# Side-chain edits in a minibinder for an alkaline-shock protein

The target is an alkaline-shock protein from Bacillales, or possibly one domain of it: MPLQLVSENGKIDVADQVIAVIAGSAALDCYGLVGMASRKGFKDGIAELLGRENLSRGVEVRHEGELVHLDLYVIVSYGTKISEVAHNIQSKVKYVLEEVVGLKVDIVNVNVQGVRVLK

The starting design is a minibinder of 78 residues: DNVPEEHKERNERIIRTRSAAVEAHLARGELREAILALAEFVAEIAGPWERGEVSRAQRREFRRLVAYFIREIARKSQ

This is the structural model for those sequences.
């Protein structure tokens, strides 16, 4: 039976936090990803990396019925093919959430906020 | 299915150990830590799962546990 997130509005917010942390963690396993960033996490015009305790701030979760939509905000490694890294993140996150967790995921968008040297 | 016994034993250890960690955080009211522990649980099983190393029975057990923990976290957040 697929996982269903059925609750009052307040309970959906907590489930979204769980989904966001899982998605961020899965993305961190992808080659070429330096880390997660928030949409508004800039210091002096430069996107800031999120620590593990704040991964959910780098993932926005929306619902359309039972379908889950995700927007990820990432910083990728200098010298990688950004489109390939983004595609791999999309595929990994969608796979984990759909196949391993059991959610119905429609779209995973990956927004590259910056580029860093991995060291 | 054709999952080798050594993989089933590893997965059993992962499931037992990680589910206990999530439960312990929930019992102490440490909701943020429970969410992180659940995410680590998912991350640890996802690799073997993707490689076809998790038996059908273990996949069902894991999904049931994840659904249970999400509901428990949501319930205790009130």
């Amino acid at each position: 039976m697929p996982l269903q997130l059925v609750s009052e509005n307040g309970k959906i917010d907590v489930a979204d936090q769980v989904i966001a942390v899982i998605a961020g963690s899965a993305a961190l396993d992808c080659y070429g990803l330096v880390g997660m960033a928030s949409r508004k996490g800039f210091k002096d015009g430069i996107a800031e990396l999120l620590g593990r305790e704040n991964l959910s701030r780098g993932v926005e979760v929306r619902h359309e019925g039972e379908l889950v939509h995700l927007d990820l905000y990432v910083i990728v490694s200098y010298g990688t093919k950004i489109s390939e890294v983004a595609h791999n993140i999309q595929s990994k996150v969608k796979y984990v959430l759909e196949e391993v967790v059991g959610l119905k995921v429609d779209i995973v968008n990956v927004n590259v906020q910056g580029v860093r040297v991995l060291k | 299915d054709n999952v080798p016994e050594e993989h089933k034993e590893r997965n059993e250890r992962i499931i037992r150990t990680r589910s206990a960690a999530v439960e312990a955080h929930l019992a102490r009211g440490e909701l943020r830590e429970a969410i992180l522990a659940l995410a680590e649980f998912v991350a640890e099983i996802a690799g073997p799962w993707e490689r076809g190393e998790v038996s059908r029975a273990q996949r069902r057990e894991f999904r049931r546990l994840v659904a249970y923990f999400i509901r428990e976290i949501a319930r205790k957040s009130q």

The site lies on target helices and has two neighbouring hydrophobic patches, one formed by Val18, Val21 and Ile22, the other by Val100 and Val101. Target Lys92, Tyr95 and Glu99 provide a more polar border. The binder presents its second and third helices, with Ile35, Ala39, Ile70 and Ile73 on the first patch, Trp49 and Phe62 on the second, and Val42 touching both. At the border, binder Glu50 forms a salt bridge with target Lys92, and binder Arg63 makes a hydrogen bond to the backbone of target Glu99.

All structures and outcomes here are computed, and none is measured in the laboratory. Each trial edits the best binder so far, called the incumbent, and is compared with it.

## Trial 1. Binder Arg63

With alanine in place of Arg63, the modelled complex seems far more loosely bound. The arginine donates a hydrogen bond to the backbone of target Glu99, which a methyl group cannot do. The variant has no reliable placement on the target, so the loss of that bond is an inferred cause. The starting design remains the incumbent.

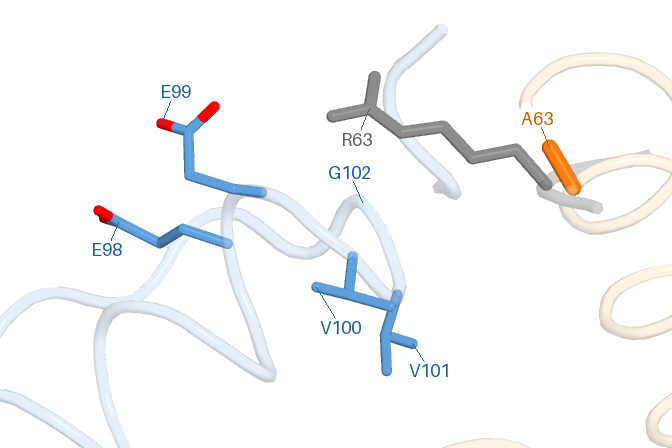
Alanine (new side chain, orange) in place of binder Arg63 (old side chain, gray), with target residues Glu98 to Gly102 in blue. Here and below, any dashes link polar atoms that lie close in one sampled model; only those that persist from model to model count as bonds in the text.

## Trial 2. Binder Leu36

Valine in place of Leu36 does essentially nothing to predicted binding. The leucine only grazes target Val21 and Arg52, and the shorter valine keeps just the faint contact with Arg52. There appears to be little packing here to lose. The edit is not carried forward.

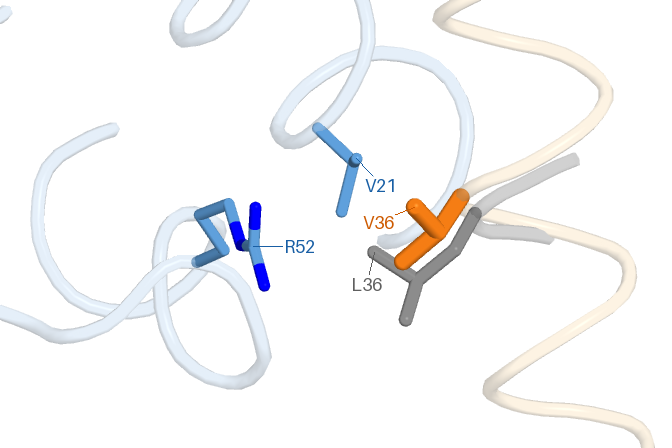
Valine in place of binder Leu36, with target Val21 and Arg52.

## Trial 3. Binder Arg63

Leucine in place of Arg63 is predicted to be strongly affinity-lowering. The variant cannot be positioned on the target with any certainty. Leucine offers more bulk than alanine, but its side chain likewise has no donor for the backbone of target Glu99, which suggests that hydrophobic volume is no substitute. The incumbent stands.

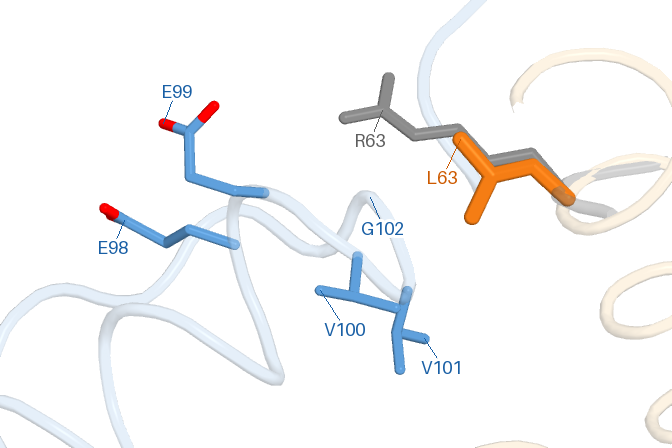
Leucine in place of binder Arg63, overlaid on the incumbent's pose, with target Glu98 to Gly102.

## Trial 4. Binder Ile45

The variant with phenylalanine in place of Ile45 shows about the same computed binding to the target. The isoleucine, on the second helix, brushes target Val100, whereas the ring finds no lasting partner. The position seems too peripheral for this exchange to matter, and Ile45 stays.

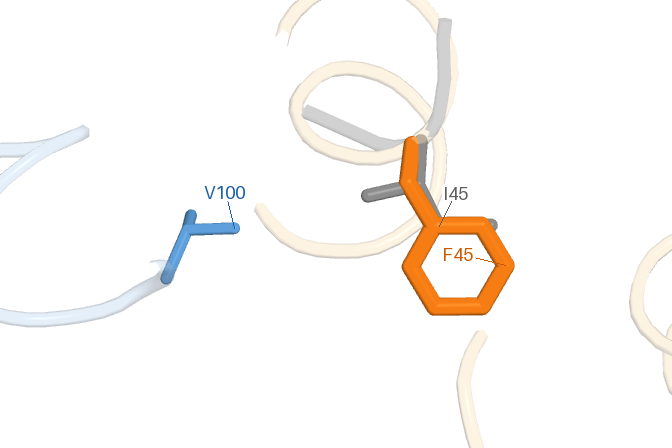
Phenylalanine in place of binder Ile45, with target Val100.

## Trial 5. Binder Arg63

With methionine in place of Arg63, the complex is expected to be much more loosely bound. No dependable arrangement of the two chains emerges. Methionine is long and flexible, like the stem of arginine, but lacks the charged guanidinium group that can bond to the backbone of target Glu99. That group is probably what the position needs, and the incumbent keeps it.

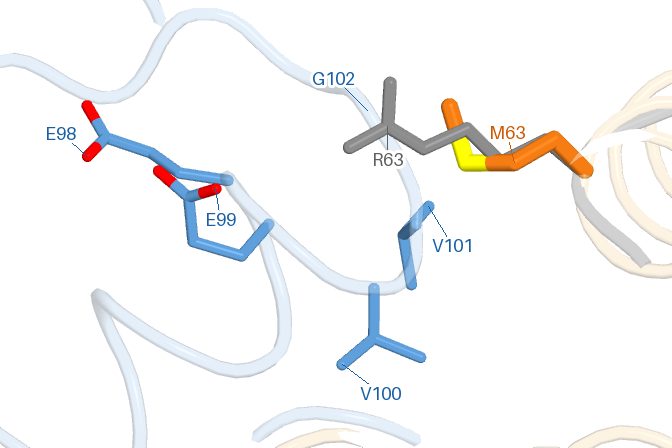
Methionine in place of binder Arg63, overlaid on the incumbent's pose, with target Glu98 to Gly102.

## Trial 6. Binder Val42

Relative to the incumbent, phenylalanine in place of Val42 greatly reduces predicted binding. The valine sits on the second helix against target Ile22 and Val101, where the two patches meet. The variant has no trustworthy bound structure, plausibly because a rigid ring in a space suited to valine holds the helices apart. Val42 is retained.

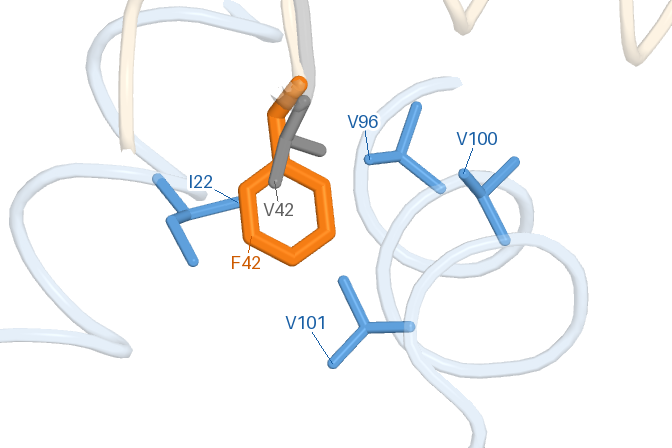
Phenylalanine in place of binder Val42, overlaid on the incumbent's pose, with target Ile22, Val96, Val100 and Val101.

## Trial 7. Binder Trp49

Glutamate in place of Trp49 is computed to be affinity-lowering. The tryptophan, on the second helix, lies against target Glu99 and Val100. Glutamate keeps Val100 but trades Glu99 for target Tyr95, while binder Ile70 gains a contact with target Leu5. The likely cost is the broad indole surface, perhaps compounded by a negative charge near Glu99. The edit is set aside.

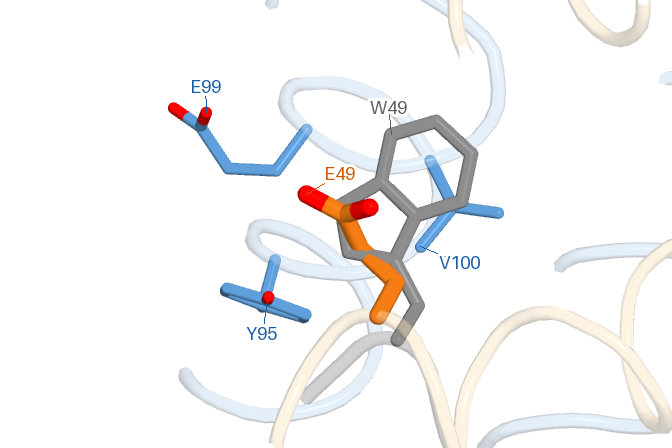
Glutamate in place of binder Trp49, with target Tyr95, Glu99 and Val100.

## Trial 8. Binder Glu9 and Phe62

The variant with alanine in place of Glu9 and valine in place of Phe62 shows improved predicted binding. Position 9, on the first helix, has no persistent target contact in either form. On the third helix, Phe62 rests against target Val100, which the smaller valine scarcely reaches. Nearby, binder Val42 shifts from target Val101 to Val100, and binder Val66 takes up Val101.

Removing the ring may let these neighbours settle more favorably, but the edits come together and neither can be given the credit. Both are carried forward in the new incumbent.

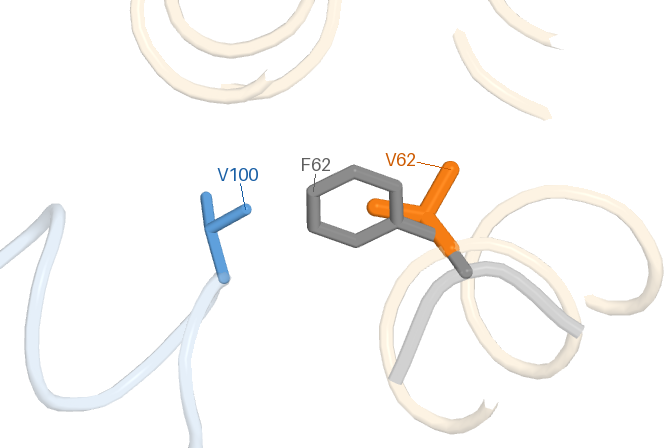
Valine in place of binder Phe62, with target Val100.

## Trial 9. Binder Ala39 and Ser77

With methionine in place of Ala39 and leucine in place of Ser77, the modelled complex seems far more loosely bound. In the incumbent, Ala39 on the second helix fits against target Val21 and Ile22, and Ser77 on the third meets target Val14. Both edits enlarge a small residue already in contact, and the variant finds no convincing placement. Crowding at either position could be responsible, and neither edit is kept.

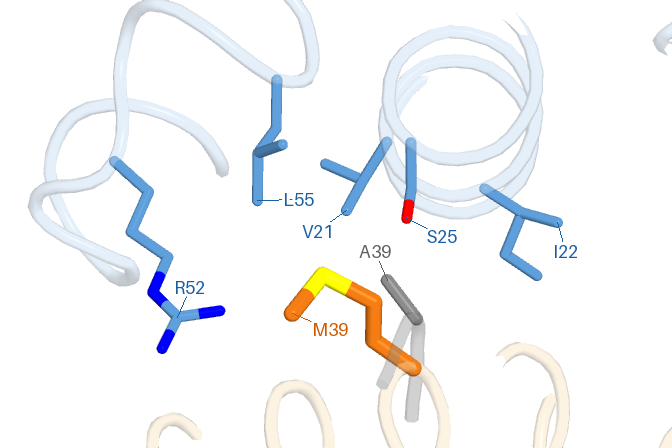
Methionine in place of binder Ala39, with target Val21, Ile22, Ser25, Arg52 and Leu55.

## Trial 10. Binder Ala39 and Ile73

Leucine in place of both Ala39 and Ile73 sharply reduces expected binding. The first edit adds bulk facing target Val21 and Ile22, while the second changes the branching of a third-helix side chain that touches target Val18. The resulting complex is too uncertain for its contacts to be read. The added volume at position 39 is a reasonable suspect, although this pair does not isolate it. The incumbent is unchanged.

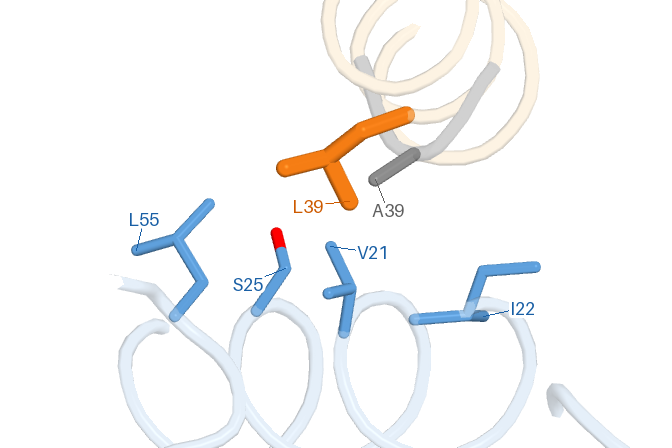
Leucine in place of binder Ala39, with target Val21, Ile22, Ser25 and Leu55.

## Trial 11. Binder Ala39

Isoleucine in place of Ala39 is predicted to be strongly affinity-lowering. The new side chain keeps target Val21 but exchanges Ile22 for Leu55. The disturbance spreads, as binder Ile35, Val42 and Ile73 lose target Val21, Ile22 and Val18, respectively.

This single edit suggests that alanine lets the second helix lie close enough for its neighbours to pack. A larger residue would act as a wedge, which also fits trials 9 and 10. Ala39 stays.

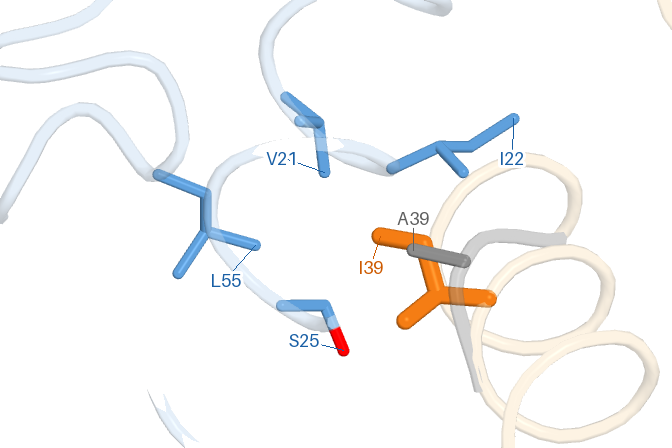
Isoleucine in place of binder Ala39, with target Val21, Ile22, Ser25 and Leu55.

## Trial 12. Binder Val66

The variant with leucine in place of Val66 shows reduced computed binding. From the third helix, valine touches target Val101, and leucine reaches Val100 as well. Binder Val42 moves from target Val100 back to Val101, and binder Leu36 gains target Glu53. The added contacts bring no net benefit, possibly because leucine displaces Val42 from a better fit. The incumbent stands.

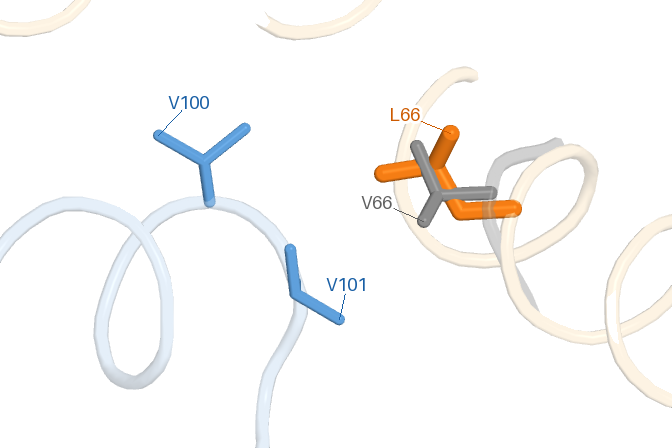
Leucine in place of binder Val66, with target Val100 and Val101.

## Trial 13. Binder Ala39 and Arg75

With leucine in place of Ala39 and glutamine in place of Arg75, the predicted complex seems much more loosely bound. The variant has no well-defined position on the target. Arg75, on the third helix, makes no regular target contact in the incumbent, whereas Ala39 sits against target Val21 and Ile22. Crowding there is the simpler explanation, though an effect of the glutamine cannot be excluded. Both edits are dropped.

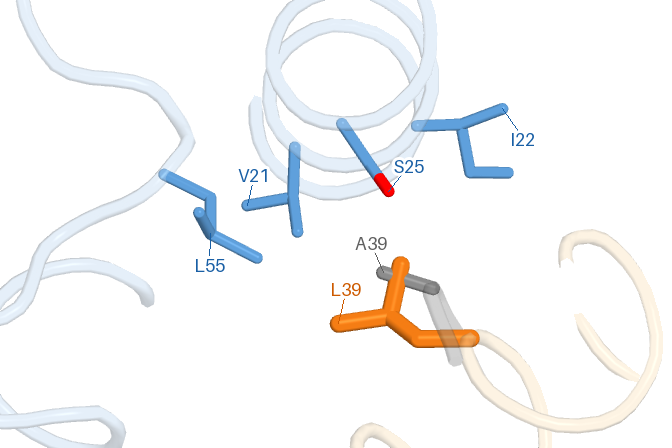
Leucine in place of binder Ala39, with target Val21, Ile22, Ser25 and Leu55.

## Trial 14. Binder Arg63

Valine in place of Arg63 greatly reduces modelled binding. In this incumbent the arginine both bonds to the backbone of target Glu99 and lies against target Gly102. Valine is short and nonpolar, and like alanine, leucine and methionine it leaves the binder without a credible placement. The missing hydrogen bond is again the likely cause, and Arg63 remains.

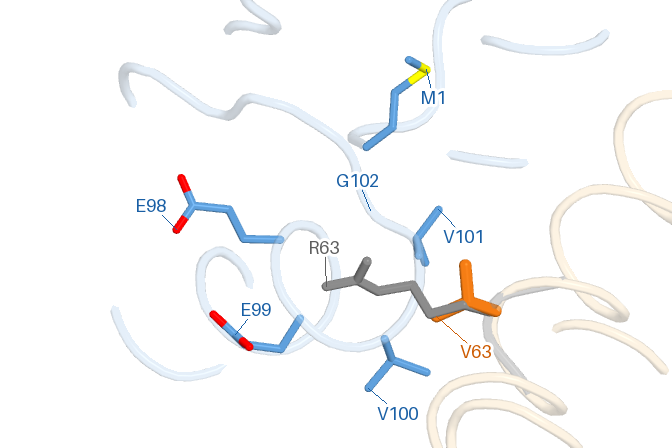
Valine in place of binder Arg63, overlaid on the incumbent's pose, with target Met1 and Glu98 to Gly102.

## Trial 15. Binder Ile35 and Ile73

Tryptophan in place of both Ile35 and Ile73 is computed to be severely affinity-lowering. At position 35, contact moves from target Val18 and Val21 to Gln17 and Val18. At position 73, it spreads from target Val18 to include Val14 and Ala15. Two large rings around Val18 may fit less closely than two isoleucines, but the contacts alone do not explain so large a loss or assign it to either edit. The incumbent is retained.

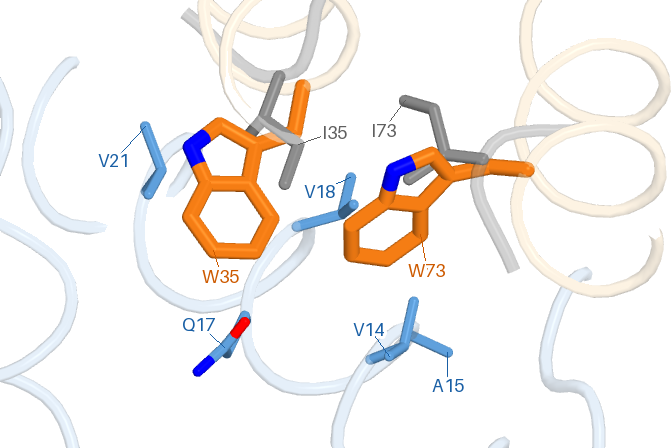
Tryptophans in place of binder Ile35 and Ile73, with target Val14, Ala15, Gln17, Val18 and Val21.

## Trial 16. Binder Leu36

The variant with phenylalanine in place of Leu36 shows improved predicted binding. Where leucine only skims target Val21 and Arg52, the ring rests on Val21 and on Glu53 in a target loop. This second-helix position apparently has room that a longer side chain can fill, which is consistent with the negligible effect of shortening it in trial 2. The variant becomes the incumbent.

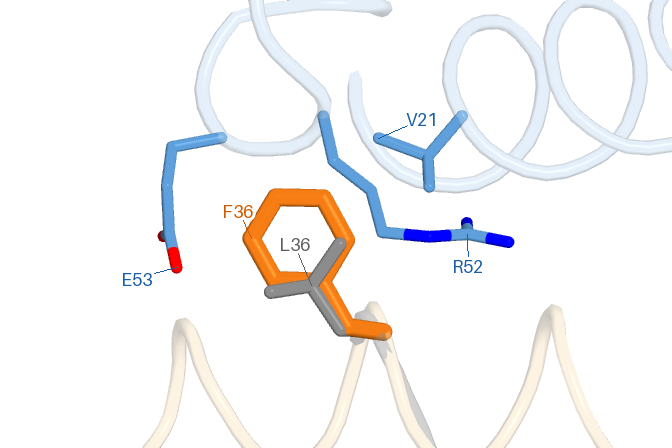
Phenylalanine in place of binder Leu36, with target Val21, Arg52 and Glu53.

## Trial 17. Binder Trp49

With leucine in place of Trp49, the complex is expected to be far more loosely bound. The incumbent's tryptophan spans target Tyr95, Glu99 and Val100. Leucine keeps Tyr95 and Val100 and adds a backbone hydrogen bond with Tyr95, while binder Arg63 gains target Val100. Like glutamate in trial 7, however, it loses Glu99. The breadth of the indole therefore seems to matter beyond simple hydrophobicity, and Trp49 stays.

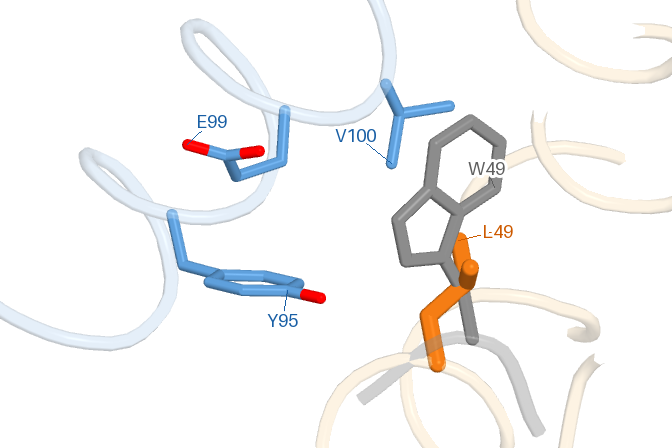
Leucine in place of binder Trp49, with target Tyr95, Glu99 and Val100.

## Trial 18. Binder Arg32 and Phe36

Together, glutamate in place of Arg32 and arginine in place of Phe36 do essentially nothing to computed binding. Arg32, on the second helix, touches target Glu53 and makes a hydrogen bond to its backbone, whereas Glu32 merely grazes target Gln17. Binder Arg36 keeps the ring's contact with target Glu53 but gives up Val21.

The lost contacts do not account for an even result. Arginine at position 36 may compensate by keeping a long, positive side chain beside Glu53. The incumbent keeps Arg32 and Phe36.

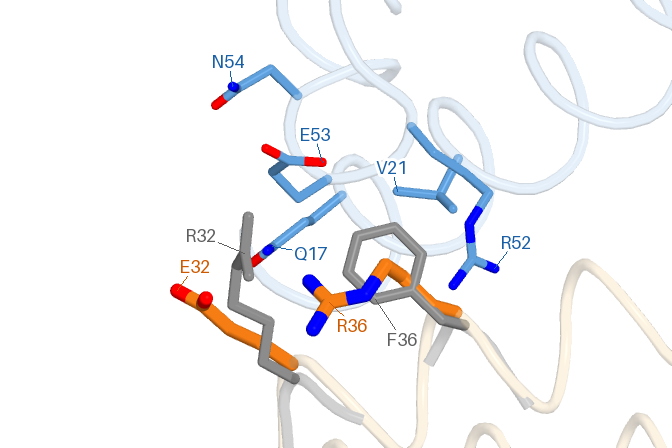
Glutamate in place of binder Arg32 and arginine in place of binder Phe36, with target Gln17, Val21, Arg52, Glu53 and Asn54.

## Trial 19. Binder Ala43

Methionine in place of Ala43 is predicted to be affinity-enhancing. The alanine, on the second helix, hardly reaches target Ser25 and Asp29, while methionine lies along Ser25, Ala26 and Asp29. Elsewhere, binder Val42 gains target Val101, binder Ile70 gains target Ala15, and binder Ala39 loses target Val21.

The flexible side chain probably fills a gap. Although Ala39 and Ala43 are just one helical turn apart, the first is already closely packed and the second appears to have room to grow. The edit is carried forward.

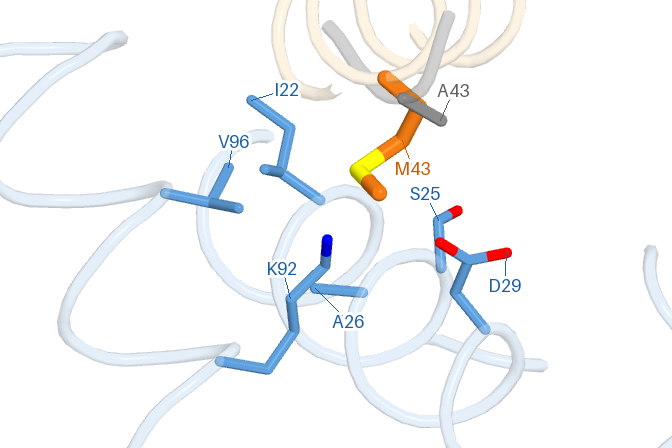
Methionine in place of binder Ala43, with target Ile22, Ser25, Ala26, Asp29, Lys92 and Val96.

## The resulting design

The best design overall is the variant from trial 19, which is predicted to bind far better than the start and has a confidently modelled interface. It carries alanine in place of Glu9, phenylalanine in place of Leu36, methionine in place of Ala43 and valine in place of Phe62.

Its sequence is: DNVPEEHKARNERIIRTRSAAVEAHLARGELREAIFALAEFVMEIAGPWERGEVSRAQRREVRRLVAYFIREIARKSQ

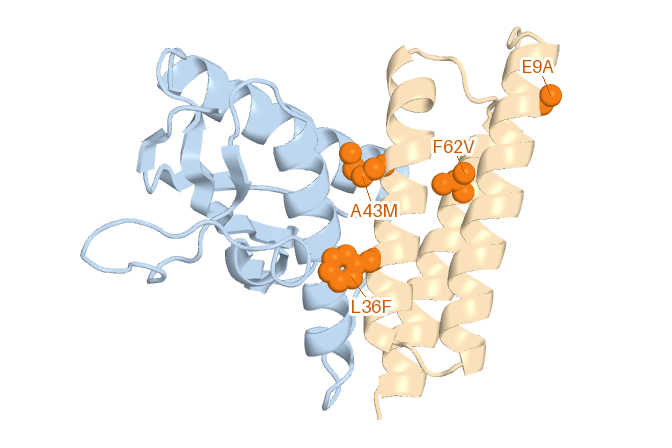
The whole final complex, with the target in pale blue, the binder in pale orange and the side chains that differ from the start as orange spheres.

## What this target wants from a binder

The predictions favor two closely seated helices with compact hydrophobic side chains at the centre. Binder Ala39 and Val42 lie against target Ile22, binder Val42 and Val66 cover target Val100 and Val101 between them, and binder Ile35, Ile70 and Ile73 surround target Val18. Valine at binder position 62 is favored too, though it is tested only together with alanine at position 9.

Beside target Glu99, the predictions favor arginine at binder position 63, apparently for its hydrogen bond to the target backbone, and a broad tryptophan at position 49. Modelled salt bridges join binder Glu40 to target Arg52 and binder Glu50 to target Lys92, but no trial tests their worth.

Extra size is favored where a faint contact can become a full one, as with binder Phe36 against target Val21, Arg52 and Glu53, and binder Met43 along target Ser25, Ala26 and Asp29. A faint contact is no guarantee, since a ring at binder position 45 gains nothing. The binder edits that the predictions advise against are nonpolar replacements for Arg63, smaller residues for Trp49, paired tryptophans at positions 35 and 73, and added bulk at positions 39, 42 and 66, where the surfaces already meet.